Side-chain swaps in an antibody Fv against a maize pentatricopeptide repeat protein

The binder covered a mostly helical surface of a pentatricopeptide repeat-containing protein from Zea mays, where acidic side chains lay among nonpolar patches and beside a short loop. Nothing was tested at the bench, and all structures and outcomes were computed.

Target: MLENGCTPNLVTYNIMIALQVKARNYCKIVKLYKGMQVAGFHPDKITYIIVMEVLGHCGHQDEAEAVFIEMRCDWDPDELVYGLLVDLWGKAVDVYKALG

Starting Fv: VH: EVQLLESGGGLVQPGGSLRLSCAASGFTFSEAEMAWVRQAPGKGLEWVSRIPTRGGGTHYADSVKGRFTISRDNSKNTLYLQMNSLRAEDTAVYYCAGNQAYLRYSDDGFELILGGHWGQGTLVTVSS VL: DIQMTQSPSSLSASVGDRVTITCRASQSIYSILAWYQQKPGKAPKLLIYKASNLQTGVPSRFSGSGSGTEFSLTISGLQPDDFATYYCQQTFSDRDTFGQGTKVEIK

Numbering is sequential along each chain. H: and L: mark the binder's heavy and light chains, and unprefixed residues belong to the target. Each step was made on, and compared with, the baseline, the best design up to that point.

Step 1 combined H:P52F and L:F92V, and predicted affinity fell sharply. L:Phe92 in CDR-L3 had rested against Phe68, Tyr82 and Leu85, while H:Pro52 in CDR-H2 only grazed the stretch from Arg72 to Asp76. No reliable pose emerged, leaving the new contacts unknown. Valine may have underfilled the nonpolar patch, or phenylalanine crowded the loop.

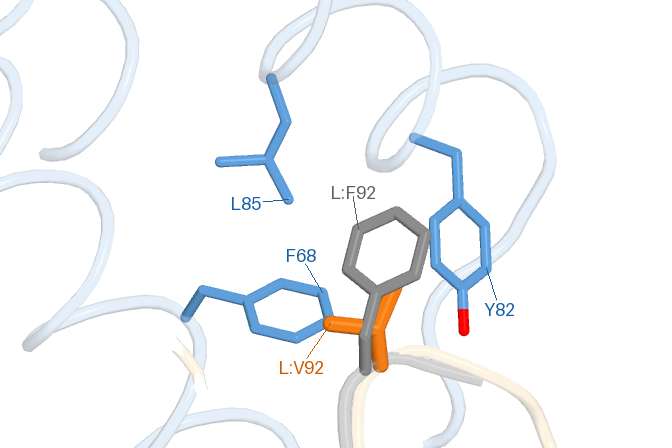
L:F92V overlaid on the earlier pose near Phe68, Tyr82 and Leu85, with the old side chain gray, the new one orange and target residues blue. The close-ups each come from a single predicted structure, whose polar contacts are dashed; the text counts only contacts that most of the models share.

In step 2, H:F110H with L:S93T underperformed badly in silico. H:Phe110 in CDR-H3 had lain against Val30, Tyr33, Leu55 and Glu63, and the L:Ser93 backbone had hydrogen-bonded to Arg72. The variant could not be placed confidently, perhaps because polar histidine suited that largely hydrophobic site poorly.

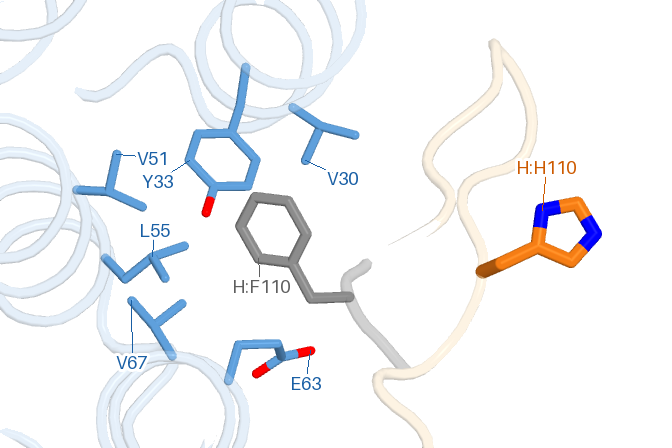
H:F110H overlaid on the earlier pose near Val30, Tyr33, Leu55 and Glu63.

Step 3, H:G57N plus L:K50W, was predicted to destabilize the complex severely. L:Lys50 in CDR-L2 had formed a salt bridge with Asp62, and the H:Gly57 backbone had bonded to Asp76. The new pose was uncertain, but tryptophan could not have paired with an acid as lysine did.

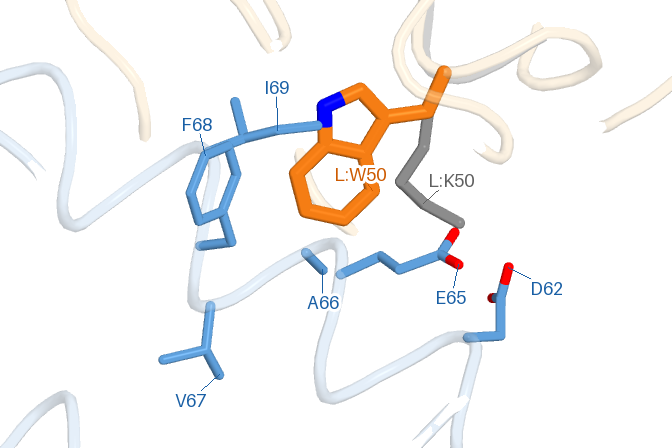
L:K50W overlaid on the earlier pose near Asp62, Glu65, Ala66 and Ile69.

H:Y105W and L:D96T, in step 4, were predicted to impair binding greatly. H:Tyr105 had packed against Tyr33 and Lys34 and hydrogen-bonded to Gln37, while L:Asp96 had paired with Arg72. Extra ring bulk or the missing charge might explain why no dependable pose was found.

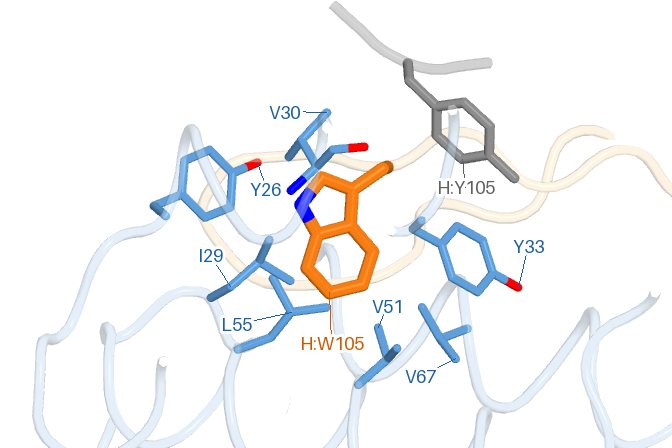
H:Y105W overlaid on the earlier pose near Tyr26, Val30 and Tyr33.

Step 5 introduced H:L103I, which outperformed the baseline in silico and replaced it. Leucine at this CDR-H3 position had touched Tyr33, Ala66, Val67 and Glu70. Isoleucine kept only Glu70 but gained a backbone hydrogen bond to Gln37, and H:Phe110 lost contact with Tyr33. Branching near the backbone may have favored a better loop shape despite the reduced packing.

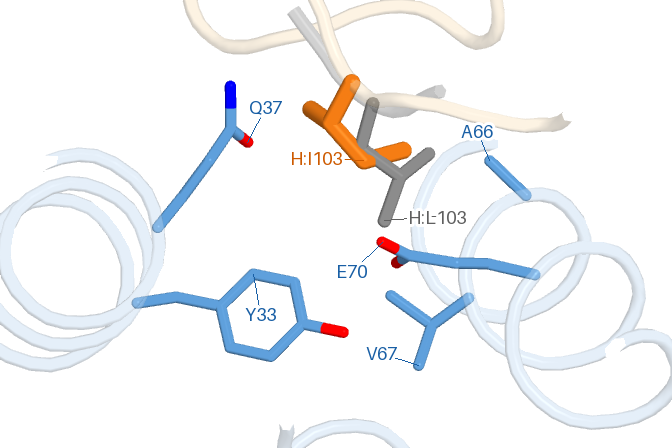
H:L103I with Tyr33, Gln37, Ala66, Val67 and Glu70.

With H:P52I and H:R54Q in step 6, predicted affinity dropped steeply. H:Arg54 in CDR-H2 had hydrogen-bonded to His42 and held Asp74 through both a salt bridge and a backbone bond. The pose became unreliable, possibly because glutamine lacked the charge or because removing proline loosened the loop.

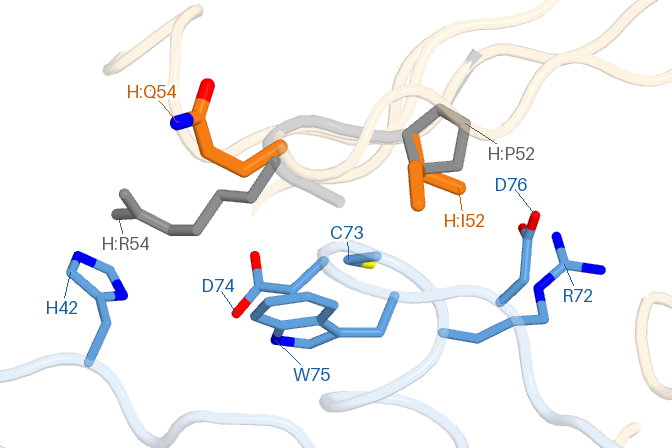
H:R54Q and H:P52I overlaid on the earlier pose near His42, Asp74 and Trp75.

Step 7 paired L:S31I with L:D96W and fell far short of the baseline in silico. L:Ser31 in CDR-L1 had hydrogen-bonded to Glu65, and L:Asp96 had bridged to Arg72. Both swaps put bulky hydrophobic groups beside charged partners, a plausible reason that no credible pose resulted.

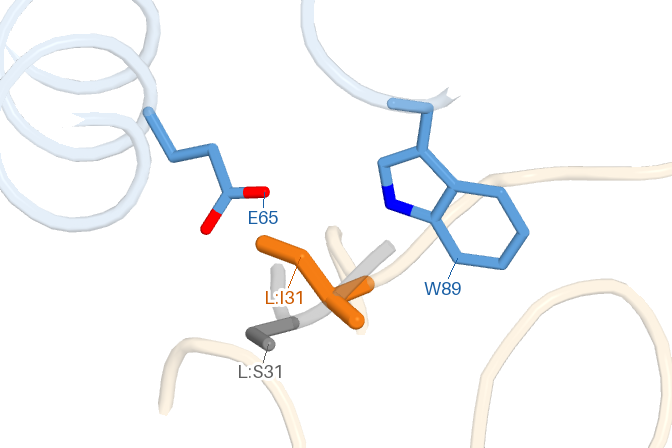
L:S31I with Glu65 and Trp89.

In step 8, H:R54K and L:F92D were predicted to weaken binding drastically, and the pose was unresolved. Lysine kept the charge facing Asp74 but lacked arginine's broad hydrogen-bonding head. Aspartate brought a charge to the patch of Phe68, Tyr82 and Leu85, which was probably costly.

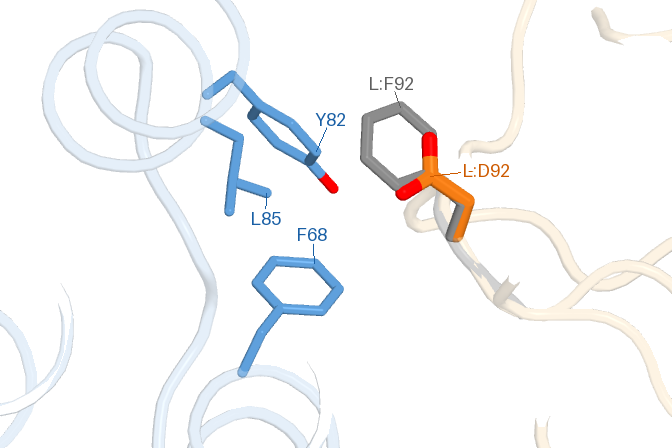
L:F92D overlaid on the earlier pose near Phe68, Tyr82 and Leu85.

For step 9, H:E31Q with H:I103S, the model predicted a much less stable complex. H:Glu31 in CDR-H1 had leaned on His42, and H:Ile103 on Glu70. No trustworthy pose remained. Serine may have been too small and flexible to support CDR-H3, though the swaps were not separated.

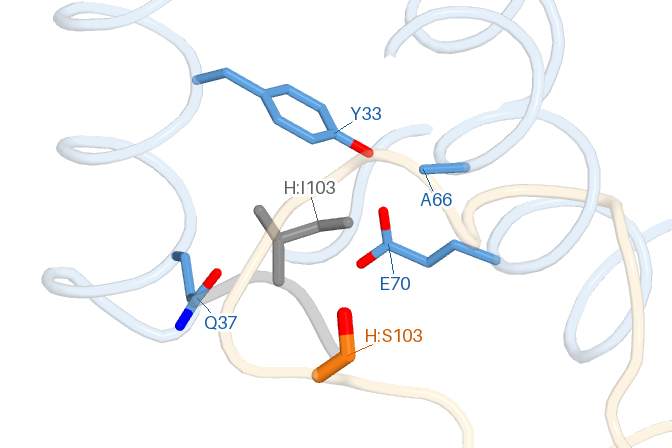
H:I103S overlaid on the earlier pose near Tyr33, Gln37, Ala66 and Glu70.

Step 10 brought H:R54E and H:I103H, and predicted affinity plunged. Glutamate replaced the salt-bridge partner of Asp74 with a like charge, and histidine put a polar ring where isoleucine had met Glu70. Either could have accounted for the lack of a convincing pose.

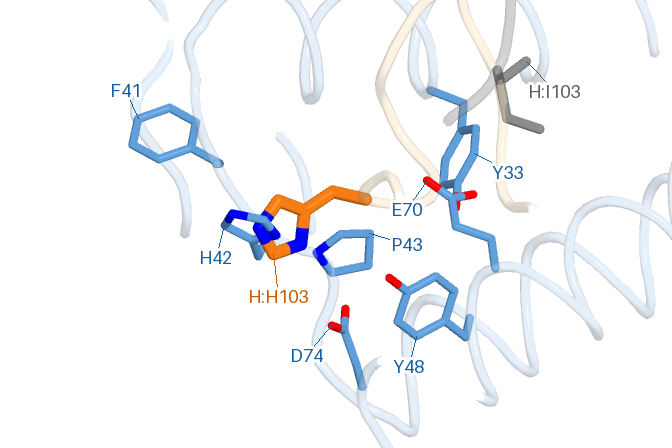
H:I103H overlaid on the earlier pose near Tyr33, His42, Glu70 and Asp74.

H:I103L and H:D108G, in step 11, underperformed by a wide margin in silico, with no settled pose. H:Asp108 had merely brushed Tyr26 and Glu63, so its contacts explained little. Since leucine only restored the starting residue, suspicion fell on glycine, which may have made CDR-H3 too flexible.

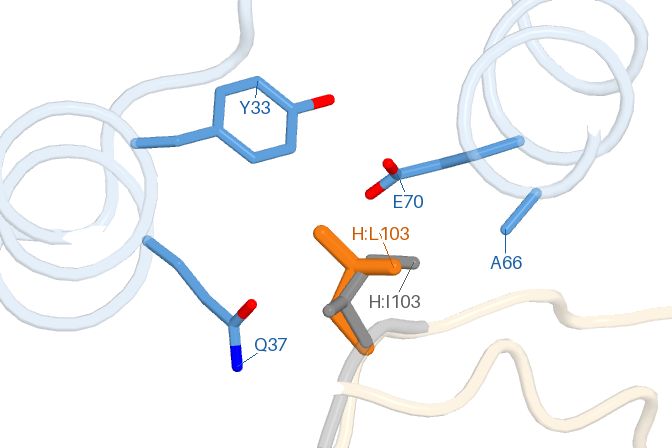
H:I103L overlaid on the earlier pose near Tyr33, Gln37, Ala66 and Glu70.

Step 12, H:D108V with H:L112I, was predicted to impair binding severely and gave no firm pose. H:Leu112 had sat against Ala66 and Ile69. Both new side chains branch near the backbone and may have distorted CDR-H3, so the isoleucine that helped at H:103 offered no general rule.

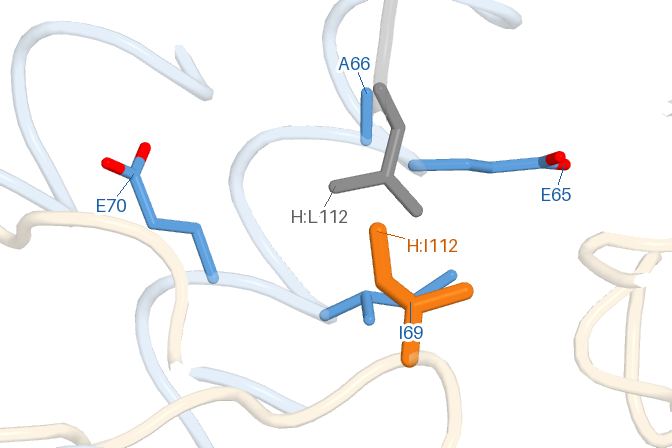
H:L112I overlaid on the earlier pose near Glu65, Ala66, Ile69 and Glu70.

Step 13 made the single swap H:E33D, and predicted affinity fell a long way. H:Glu33 in CDR-H1 had formed a salt bridge with Arg72 and touched Cys73. Aspartate kept the charge but was a methylene shorter, so the loss of a reliable pose suggested that reach mattered.

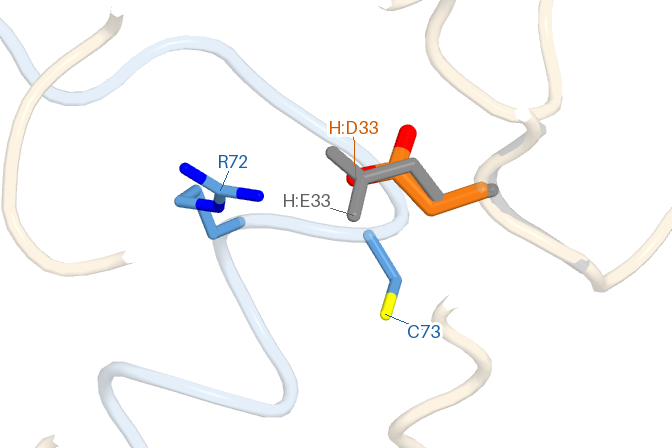
H:E33D overlaid on the earlier pose near Arg72 and Cys73.

H:Y105H alone, in step 14, was predicted to destabilize the complex strongly, leaving the pose in doubt. In this baseline H:Tyr105 packed against Tyr33 and Lys34 without its earlier bond to Gln37. A smaller, more polar ring presumably covered that helix face less well.

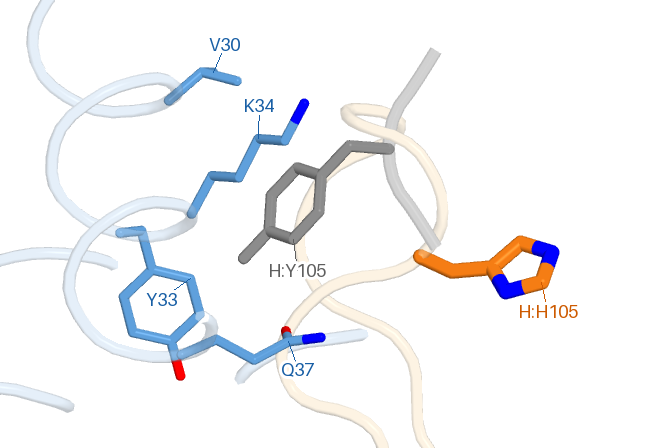
H:Y105H overlaid on the earlier pose near Val30, Tyr33, Lys34 and Gln37.

Step 15 joined H:Y105F to L:S93G, which were predicted to improve binding and entered the baseline. Phenylalanine kept Tyr33 and Lys34 and added packing with Val30 and Gln37, suggesting that the hydroxyl was dispensable. L:Gly93 preserved the backbone bond to Arg72, although L:Asp94 now approached the like-charged Asp76. Neither swap could be credited alone.

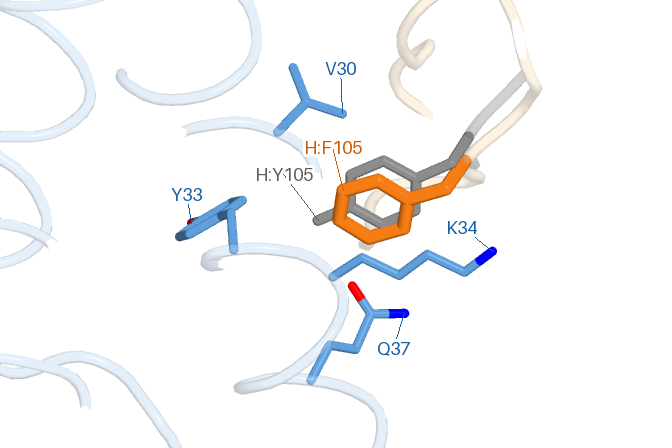
H:Y105F with Val30, Tyr33, Lys34 and Gln37.

After H:T53A and H:Y102R in step 16, predicted affinity rose, and both were kept. Alanine retained the backbone-to-backbone bond with Cys73 but gave up threonine's other hydrogen bonds to Cys73 and Asp74. H:Tyr102 had skimmed Glu70, and arginine only skimmed Gln37, while L:Tyr30 lost a contact with Glu65. These contacts did not explain the gain.

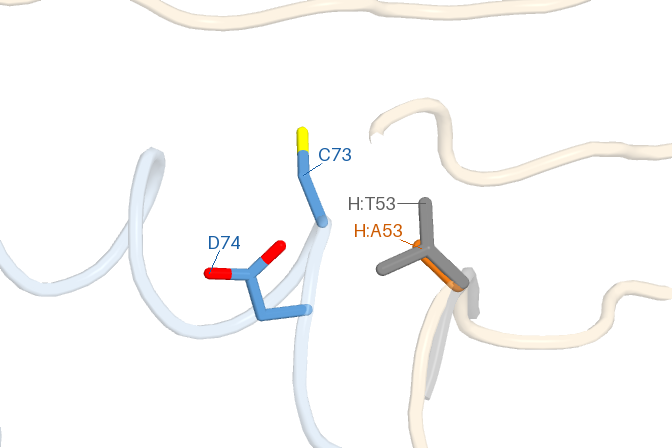
H:T53A with Cys73 and Asp74.

The best design carried H:T53A, H:Y102R, H:L103I, H:Y105F and L:S93G. It far outperformed the starting Fv in silico and had a confidently modelled interface.

Final Fv: VH: EVQLLESGGGLVQPGGSLRLSCAASGFTFSEAEMAWVRQAPGKGLEWVSRIPARGGGTHYADSVKGRFTISRDNSKNTLYLQMNSLRAEDTAVYYCAGNQARIRFSDDGFELILGGHWGQGTLVTVSS VL: DIQMTQSPSSLSASVGDRVTITCRASQSIYSILAWYQQKPGKAPKLLIYKASNLQTGVPSRFSGSGSGTEFSLTISGLQPDDFATYYCQQTFGDRDTFGQGTKVEIK

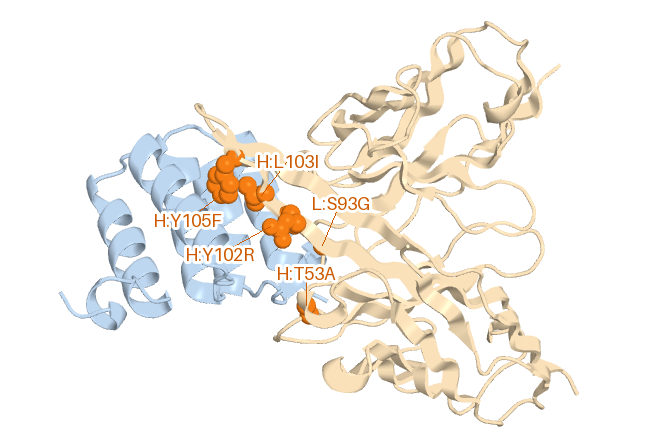
The final complex, with the target pale blue, the binder pale orange and side chains that differ from the start as orange spheres.

Overall, the predictions favored matched charges along the target's central helix and adjoining loop: glutamate at H:33 and aspartate at L:96 for Arg72, arginine at H:54 for Asp74 and His42, and lysine at L:50 for Asp62. Backbone bonds sufficed at H:53 and L:93, where alanine and glycine were accepted.

The favored packing residues were phenylalanine at H:105 against Tyr33 and Lys34, at H:110 against Val30 and Leu55, and at L:92 against Phe68, Tyr82 and Leu85, together with isoleucine at H:103 beside Glu70 and leucine at H:112 over Ala66 and Ile69.

The clearest predicted liabilities were a shorter acid at H:33 and histidine at H:105. Variants that removed salt bridges, put polar groups on nonpolar patches, or replaced H:Pro52 or H:Asp108 also fared poorly in silico, but those swaps came in pairs, so their individual costs remained uncertain.